# Reading an antibody interface on acylphosphatase

The starting design is an antibody Fv modelled against a β-sheet face of an acylphosphatase from Balneolales, possibly one domain of the protein.

Target: MSHIVTHLLHIYGRVQGVGFRNYVNQHANERSVTGWIRNREDGSVEVMLQGKHSDVGSVEAACRKGPPLAKVDHVDRYPVDPDVSYETFEVRD

Starting design: VH: EVQLVQSGAEVKKPGASVKVSCEASGYTSTDDIFNWVRQATGQGPEWMGWMSLERGLKGYAQKFQGRVTLTGDTSISTAYMELSSLRSEDTAVYYCARPGRLPGGPLSRGLGLWGRGTLVTVSS VL: DIVMTQSPSILSASVGDRVTITCRASQTIYDDLAWYQQKPAEAPKLLIYKASSLQSGVPSRFSGSGSGTEFTLTISSLQPDDFGIYYCQQYWFAYANFGQGTKVEIK

Predicted starting complex, target first:
């Protein structure tokens, strides 16, 4: 696996209380992407995605769309130093 | 009002390291992400990397991977950028910058808050 | 890597002129584009974010448009304080790529 990436996403909009975390969890597991997702105090959703570049990209595209009740206004994406290894995808409170 | 206060100018020899500090003064409890941008004379700005001060999460532009180290001290709201194995082409003004937040409003997506810059001169 | 290309590199204009600067991205960045103004010996100042949103405190004579790969910054009536260097920047992936700059100078 020569192209593992780790990206941090901050997702803004009407994105809490709309099933966003379960939605992303399902997409991540379907593509063997690890990391975590949580709600932030400012109303945004924070997601850590680790996996093959193309698989992470697919989950990121799902995040930009969001579940049916969400309205995603913007997604910030950041590269993360790859010295952290996630073995599962975790939904955090 | 939040301000980013950077350490003073530095003169270094090739092969040395430099560590630039950036202190967030004023109220900063809501946003802890710092970006580092440098600019050589006559050139456009060049993004170096980012760090979340409280979380310790960080990432680097590929060009600087292996030479730049970002650290921080939450007790004094200060981010640090260390660049090693300096060369003459590293002579530049080094800025810290953050996304700005409007009072009571959404986060500005651009870099709305900048330090005044730290000139680093690398010469033999 | 995303390449941001500005044109023109230098723009000579008079006070009162309508000024347009363009920025092209080598791949789509959607509307994740910012414009900055930089004066000599100062840090860049954010003018426009999300391609067309005006930053707080920036005069309304500044406007931005575009999406995808092609963007413009317009100054409707150039003022003496507007001379300087303008940069575009993509933030579709971090803040990684600035344009090379456009210098706006007195004709």
């Amino acid at each position: 696996m020569s192209h593992i990436v780790t990206h941090l996403l901050h997702i803004y909009g009407r994105v809490q209380g709309v099933g966003f975390r379960n939605y992303v969890n399902q997409h991540a597991n379907e593509r063997s992407v690890t990391g975590w997702i949580r709600n932030r105090e400012d109303g945004s959703v924070e997601v850590m995605l680790q996996g093959k570049h193309s698989d992470v990209g697919s989950v990121e595209a799902a995040c930009r769309k969001g579940p049916p009740l969400a309205k995603v206004d913007h997604v910030d994406r950041y590269p993360v130093d790859p010295d952290v290894s996630y073995e599962t995808f975790e939904v955090r409170d | 009002e939040v301000q980013l206060v950077q350490s003073g100018a530095e003169v270094k020899k090739p092969g040395a390291s430099v560590k630039v500090s950036c202190e967030a003064s004023g109220y900063t409890s809501t946003d802890d992400i710092f970006n580092w941008v440098r600019q050589a004379t006559g050139q456009g700005p060049e993004w170096m990397g980012w760090m979340s001060l409280e979380r310790g999460l960080k990432g680097y532009a590929q060009k600087f991977q292996g030479r730049v180290t970002l650290t921080g001290d939450t007790s004094i709201s200060t981010a640090y950028m260390e660049l090693s194995s300096l060369r003459s082409e590293d002579t530049a003004v080094y800025y810290c910058a953050r996304p700005g937040r409007l009072p009571g409003g959404p986060l500005s997506r651009g870099l709305g808050l900048w330090g005044r810059g730290t000139l680093v001169t690398v010469s033999s | 890597d995303i390449v941001m290309t500005q044109s023109p590199s230098i723009l000579s204009a008079s006070v009162g002129d309508r000024v347009t600067i363009t920025c092209r991205a080598s791949q789509t960045i959607y509307d994740d584009l910012a414009w900055y103004q930089q004066k000599p010996a100062e840090a860049p100042k954010l003018l426009i974010y999300k391609a067309s949103s005006l930053q707080s405190g920036v005069p309304s004579r500044f406007s931005g448009s575009g999406s995808g790969t092609e963007f413009t910054l317009t100054i409707s009536s150039l003022q003496p304080d507007d001379f300087g260097i303008y940069y575009c920047q993509q933030y579709w992936f971090a803040y990684a790529n600035f344009g090379q700059g456009t210098k706006v100078e007195i004709k």

Residues are numbered sequentially along each chain, not by an antibody scheme. The Fv gathers around the target's edge from His74 to Asp81. Heavy-chain Ile33 and Trp50 and light-chain Tyr95 meet target Tyr78, while light-chain Tyr91, Trp92 and Phe93 cover target His74, Arg64 and Arg77.

All structures and outcomes here are computed, and none comes from an experiment. Each variant is built on the running best and compared with it.

## The patch around target Pro79

What does heavy-chain G59E/R109T do?

Prediction: It ranks far worse, with no reliable pose. Heavy-chain Gly59 grazes target Pro79, Val80 and Asp81, whereas heavy-chain Arg109 has no steady contact. Glutamate could crowd that loop or repel its aspartate, but the two substitutions cannot be separated.

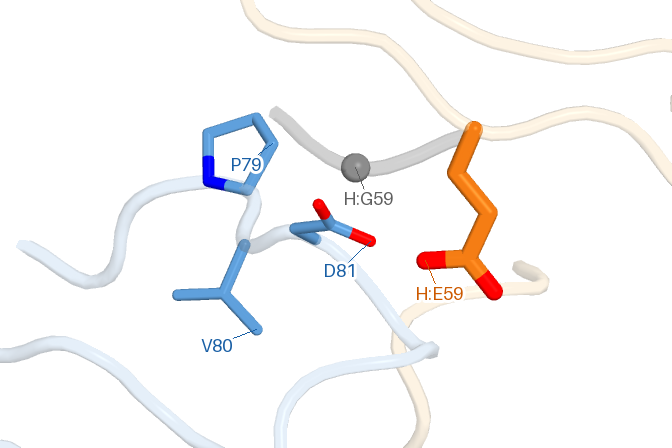
Heavy-chain G59E beside target Pro79, Val80 and Asp81, with the old side chain gray, the new one orange and target residues blue. Here and below, any dashes link polar atoms that lie close in one sampled model; the text follows the consensus of the predictions, so the two can differ.

How does heavy-chain W50F fare?

Prediction: The ranking falls sharply, and the pose becomes uncertain. The tryptophan lies against target Leu8 and Tyr78 and hydrogen-bonds to the Pro79 backbone. Phenylalanine is smaller and lacks the indole NH, so aromatic character alone seems insufficient.

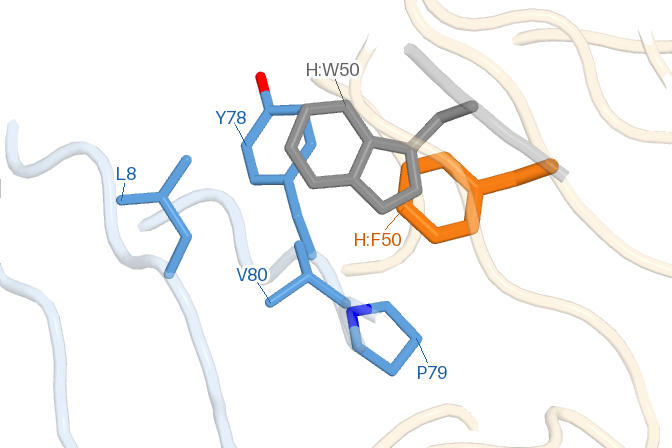
Heavy-chain W50F with target Leu8, Tyr78, Pro79 and Val80.

What about heavy-chain R109L with light-chain F93D?

Prediction: This variant ranks worse. Leucine, like the arginine it replaces, makes no lasting target contact. Light-chain Phe93 spans target His7, Arg77 and Pro79, but aspartate reaches only Arg77, adding a salt bridge. That may be a poor trade for the ring's coverage, though the leucine could also contribute.

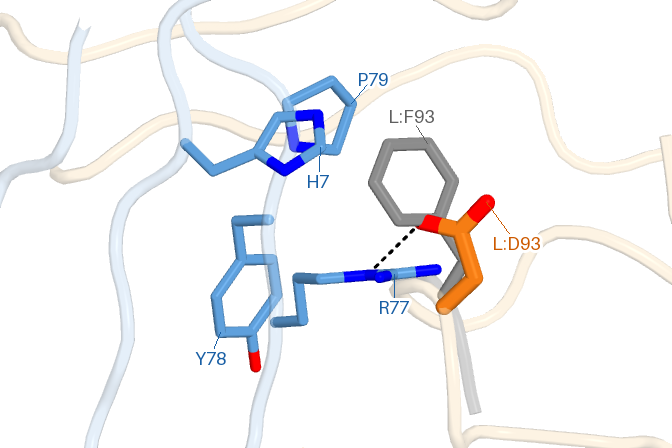
Light-chain F93D with target His7, Arg77, Tyr78 and Pro79.

What happens with light-chain F93W?

Prediction: It ranks about the same, so phenylalanine stays. Tryptophan keeps the contacts with target His7, Arg77 and Pro79 and adds Tyr78. The patch apparently accepts a larger ring without rewarding it.

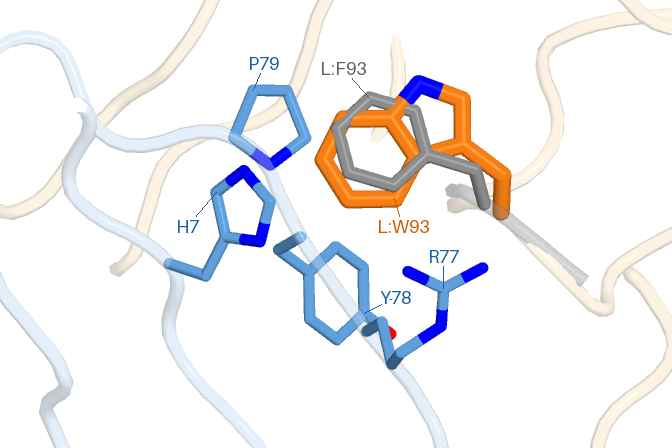
Light-chain F93W against target His7, Arg77, Tyr78 and Pro79.

Where does heavy-chain W50R land?

Prediction: Far below the running best, without a dependable pose. Arginine can donate hydrogen bonds, but it puts a flexible, charged chain beside target Leu8 and Tyr78. Taken with W50F, this suggests the site needs tryptophan's combination of broad ring and donor.

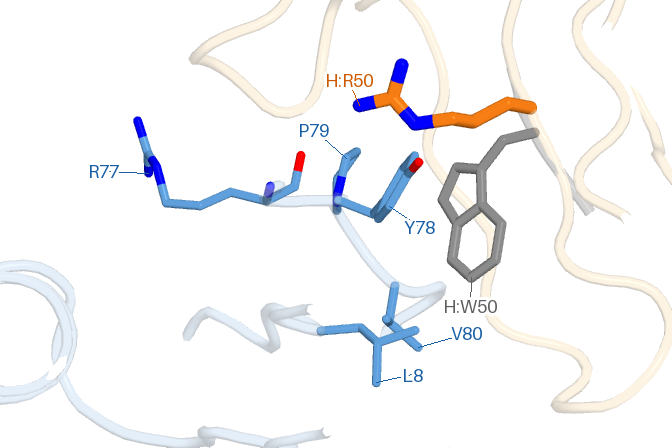
Heavy-chain W50R, overlaid on the earlier pose, with target Leu8, Arg77, Tyr78, Pro79 and Val80.

And light-chain F93E?

Prediction: It ranks much worse. Glutamate forms a salt bridge with target Arg77 but gives up the ring's packing there and on His7 and Pro79. Elsewhere, light-chain Ala94 picks up target Pro79, and heavy-chain Arg55 approaches the like-charged target Arg40. This lone substitution suggests that charge pairing cannot replace the ring.

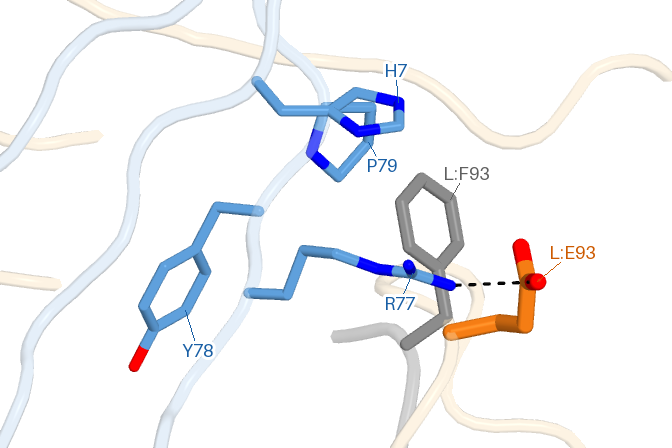
Light-chain F93E with target His7, Arg77, Tyr78 and Pro79.

## CDR-H3 and the light-chain loops

What comes of heavy-chain R109G?

Prediction: It ranks better and becomes the running best. The arginine has no steady partner, and glycine only brushes target His74. Hydrogen bonds appear farther away, from the heavy-chain Thr30 backbone to target Arg40 and from heavy-chain Gln65 to target Asp81. Glycine's small size and flexibility may let the Fv settle differently.

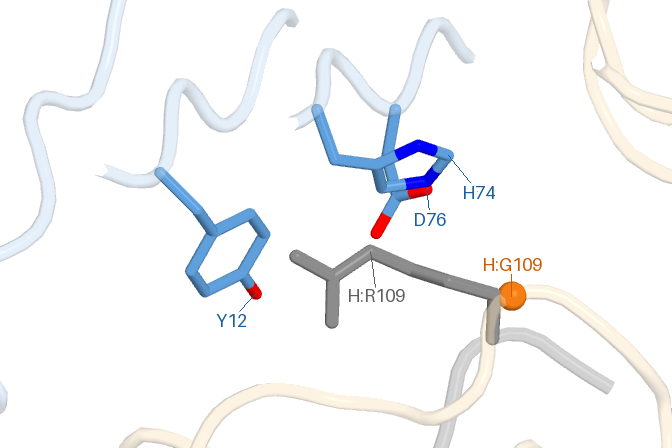
Heavy-chain R109G near target Tyr12, His74 and Asp76.

How does light-chain Y30F/F93Y compare?

Prediction: The pair ranks worse. Position 30 still rests on target Arg64, but tyrosine at 93 keeps only target His7 and Pro79, losing Arg77 and the Tyr78 contact that phenylalanine now makes. Light-chain Lys50 loses its hydrogen bond to target His74 and nears the like-charged Arg64, and the heavy-chain Gln65 bond disappears. The added hydroxyl may shift the ring, but neither substitution is isolated.

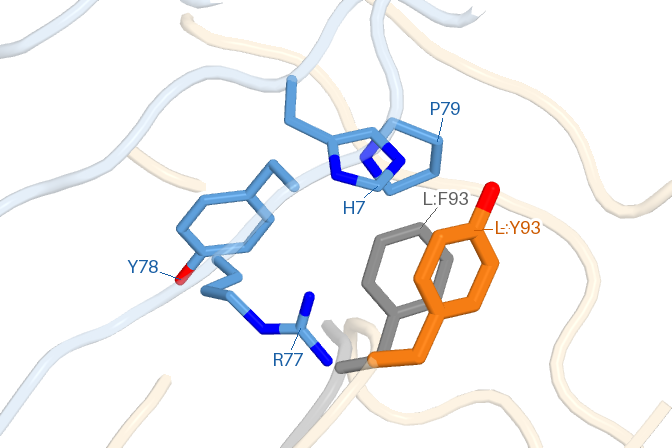
Light-chain F93Y with target His7, Arg77, Tyr78 and Pro79.

## Around target Tyr78 and its neighbours

What follows from heavy-chain I33Q/G59R?

Prediction: A far worse ranking and no trustworthy pose. Polar glutamine replaces the isoleucine lying on target Tyr78, and bulky arginine replaces the glycine beside target Pro79 to Asp81. Both charges at position 59 have now accompanied a lost pose, which hints at crowding, though each came with another substitution.

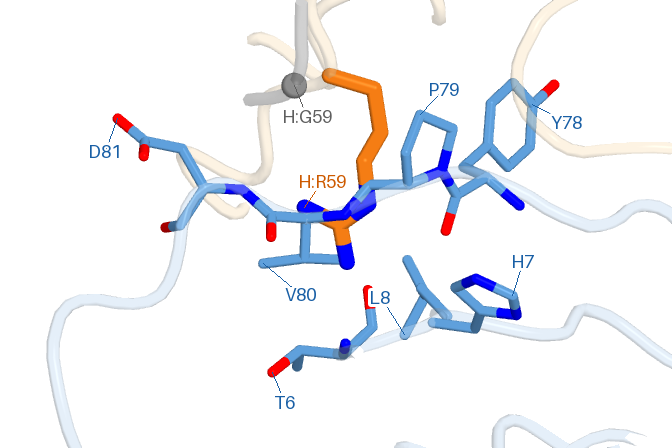
Heavy-chain G59R, overlaid on the earlier pose, with target Thr6 to Leu8 and Tyr78 to Asp81.

What does heavy-chain I33L change?

Prediction: The design ranks worse. Leucine is similarly hydrophobic but branches farther from the backbone, and it only skims target Tyr78. The hydrogen bonds from heavy-chain Thr30 and Gln65 also vanish. Shape appears to matter here beyond hydrophobicity.

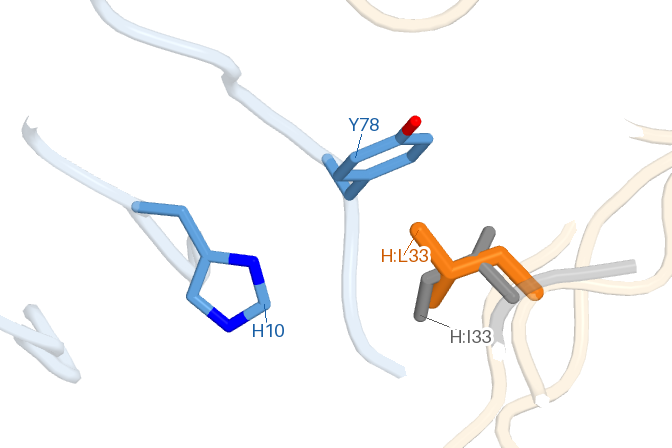
Heavy-chain I33L beside target His10 and Tyr78.

How about heavy-chain L57A with light-chain F93Y?

Prediction: This combination ranks far worse, and its placement is unreliable. Alanine is probably too short to reach target Met48 as leucine does, while tyrosine adds a hydroxyl at the Arg77 patch. F93Y kept a pose in its earlier pairing, which casts suspicion on L57A without proving it responsible.

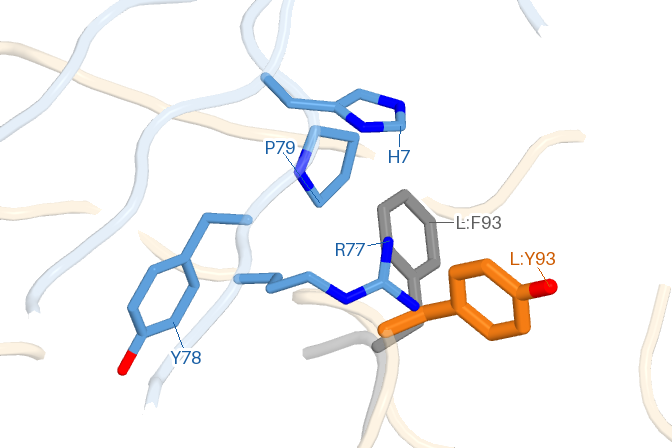
Light-chain F93Y, overlaid on the earlier pose, with target His7, Arg77, Tyr78 and Pro79.

What results from heavy-chain I33P with light-chain Y30M?

Prediction: The variant ranks better, and both substitutions join the running best. Proline keeps the packing on target Tyr78, while methionine drops tyrosine's contact with target Arg64. Heavy-chain Asp31 and Arg101 gain salt bridges to target Arg40 and Asp76, respectively. Heavy-chain Thr30 loses its hydrogen bond, and heavy-chain Pro106 leaves target Tyr12. Proline may hold CDR-H1 in a helpful shape, but the credit belongs to the pair.

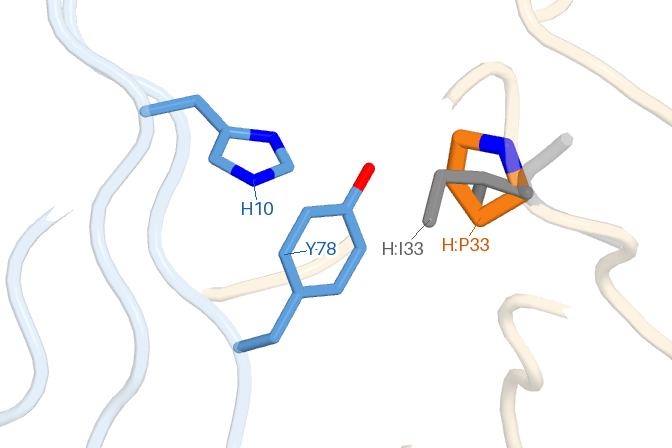
Heavy-chain I33P beside target His10 and Tyr78.

## From target His74 to Arg64 and Arg77

How does light-chain Y91R turn out?

Prediction: It ranks much worse. Arginine trades tyrosine's packing on target His74 for a salt bridge with Asp76. Light-chain Lys50 loses its hydrogen bond to target His74, and light-chain Phe93 slips off target His7 and Tyr78. The tyrosine may help seat these neighbouring loops.

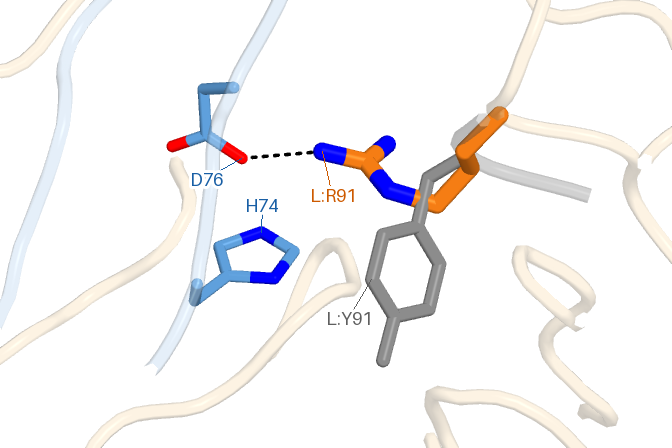
Light-chain Y91R with target His74 and Asp76.

What is the effect of light-chain M30L?

Prediction: The ranking is essentially unchanged, and methionine stays. Leucine restores packing on target Arg64, where methionine has no steady contact. Touching that arginine from this position seems optional.

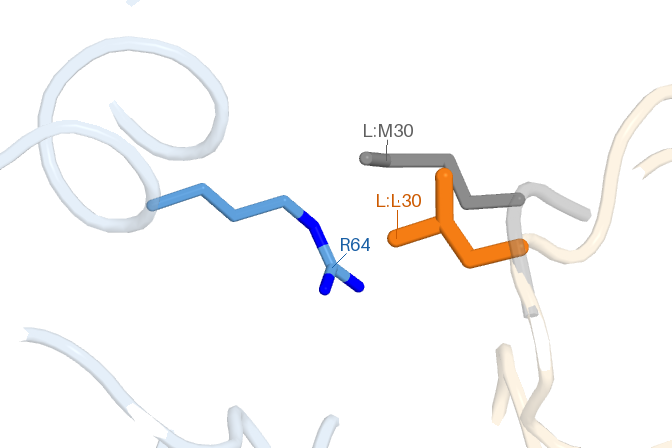
Light-chain M30L beside target Arg64.

What happens with light-chain W92R?

Prediction: The design drops far down the ranking. Tryptophan rests on target Arg64, and its backbone hydrogen-bonds to Arg77. Arginine still packs on Arg64, but its backbone bond moves to that residue and two positive charges now sit together. Light-chain Lys50 and Phe93 lose the same contacts as with Y91R. Repulsion plausibly displaces the loop.

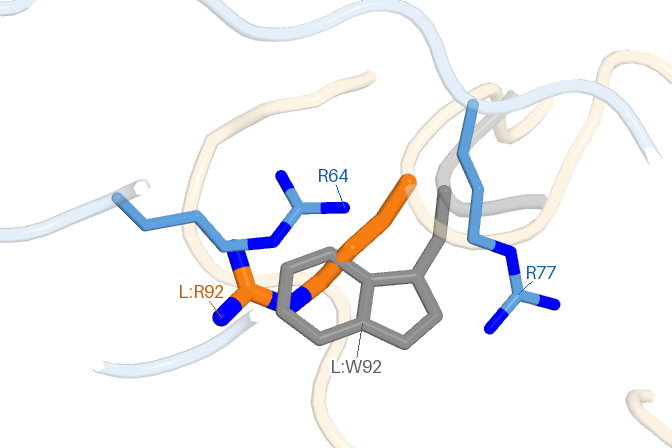
Light-chain W92R with target Arg64 and Arg77.

Where does heavy-chain P33I with light-chain Y91M stand?

Prediction: It ranks worse. Isoleucine still packs on target Tyr78, but methionine loses tyrosine's hold on target His74. The heavy-chain Thr30 bond returns, while the salt bridges from heavy-chain Asp31 and Arg101 go, as does heavy-chain Leu57's contact with target Leu8. This reversal fits a link between proline and those bridges, though either substitution could lower the ranking.

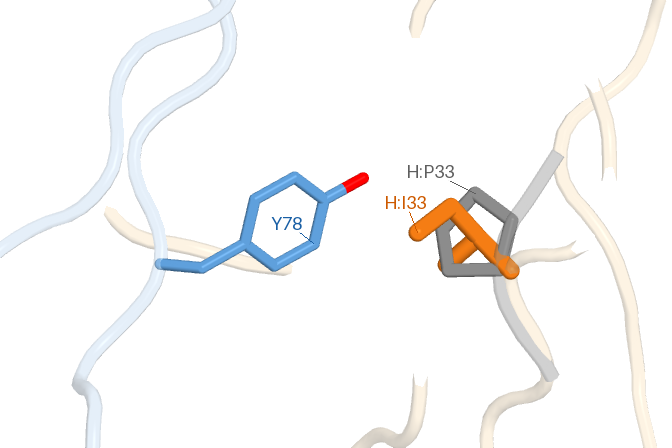
Heavy-chain P33I against target Tyr78.

What does heavy-chain P99K with light-chain F93T do?

Prediction: It ranks far worse, leaving no credible pose. Heavy-chain Pro99 has no steady target contact, so contacts cannot explain its part, although proline may shape CDR-H3. Threonine is probably too small to cover target His7 and Arg77 to Pro79 as phenylalanine does.

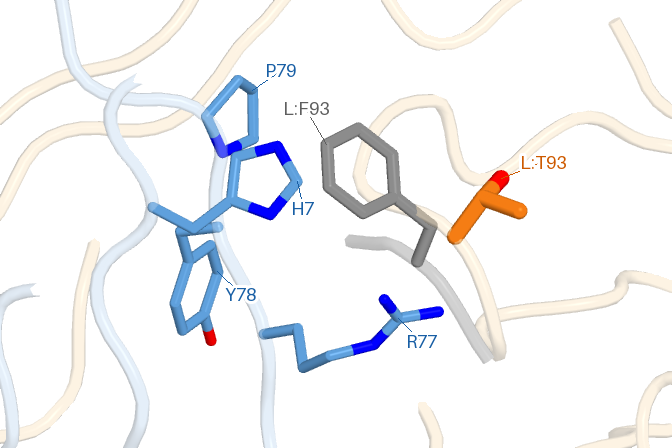
Light-chain F93T, overlaid on the earlier pose, with target His7, Arg77, Tyr78 and Pro79.

## What this target wants

The best design overall carries heavy-chain I33P/R109G and light-chain Y30M. It ranks better than the start, and its interface is predicted with confidence.

Final design: VH: EVQLVQSGAEVKKPGASVKVSCEASGYTSTDDPFNWVRQATGQGPEWMGWMSLERGLKGYAQKFQGRVTLTGDTSISTAYMELSSLRSEDTAVYYCARPGRLPGGPLSGGLGLWGRGTLVTVSS VL: DIVMTQSPSILSASVGDRVTITCRASQTIMDDLAWYQQKPAEAPKLLIYKASSLQSGVPSRFSGSGSGTEFTLTISSLQPDDFGIYYCQQYWFAYANFGQGTKVEIK

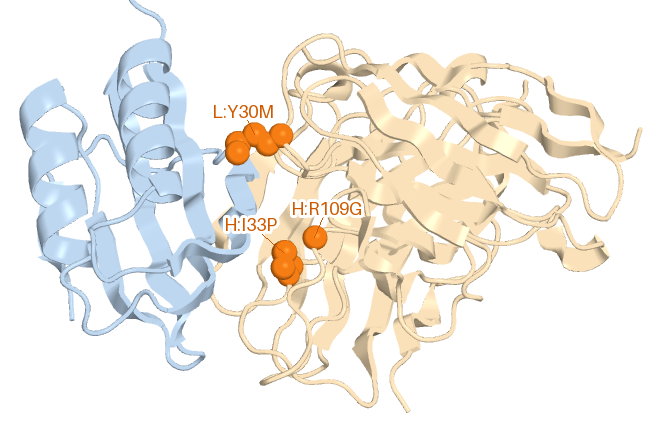
The final complex, with the target pale blue, the binder pale orange and side chains that differ from the start as orange spheres.

The predictions favor an aromatic core. Heavy-chain Trp50 covers target Leu8, Tyr78 and Pro79 and supplies a hydrogen bond. Light-chain position 93 suits phenylalanine or tryptophan over target His7 and Arg77 to Pro79. Light-chain Tyr91 belongs against target His74, and light-chain Trp92 against target Arg64.

Around that core, they favor glycine at heavy-chain 109 and a compact nonpolar residue at heavy-chain 33, with proline in the best combination. Heavy-chain Leu57, Gly59 and Pro99 look worth keeping, though they were only changed in pairs. Light-chain 30 accepts methionine or leucine.

Above all, the predictions argue against swapping a core ring for a charge. Salt bridges to target Arg40 and Asp76 accompany a better ranking when the rings remain, but every variant that gives up a ring to gain a salt bridge ranks worse.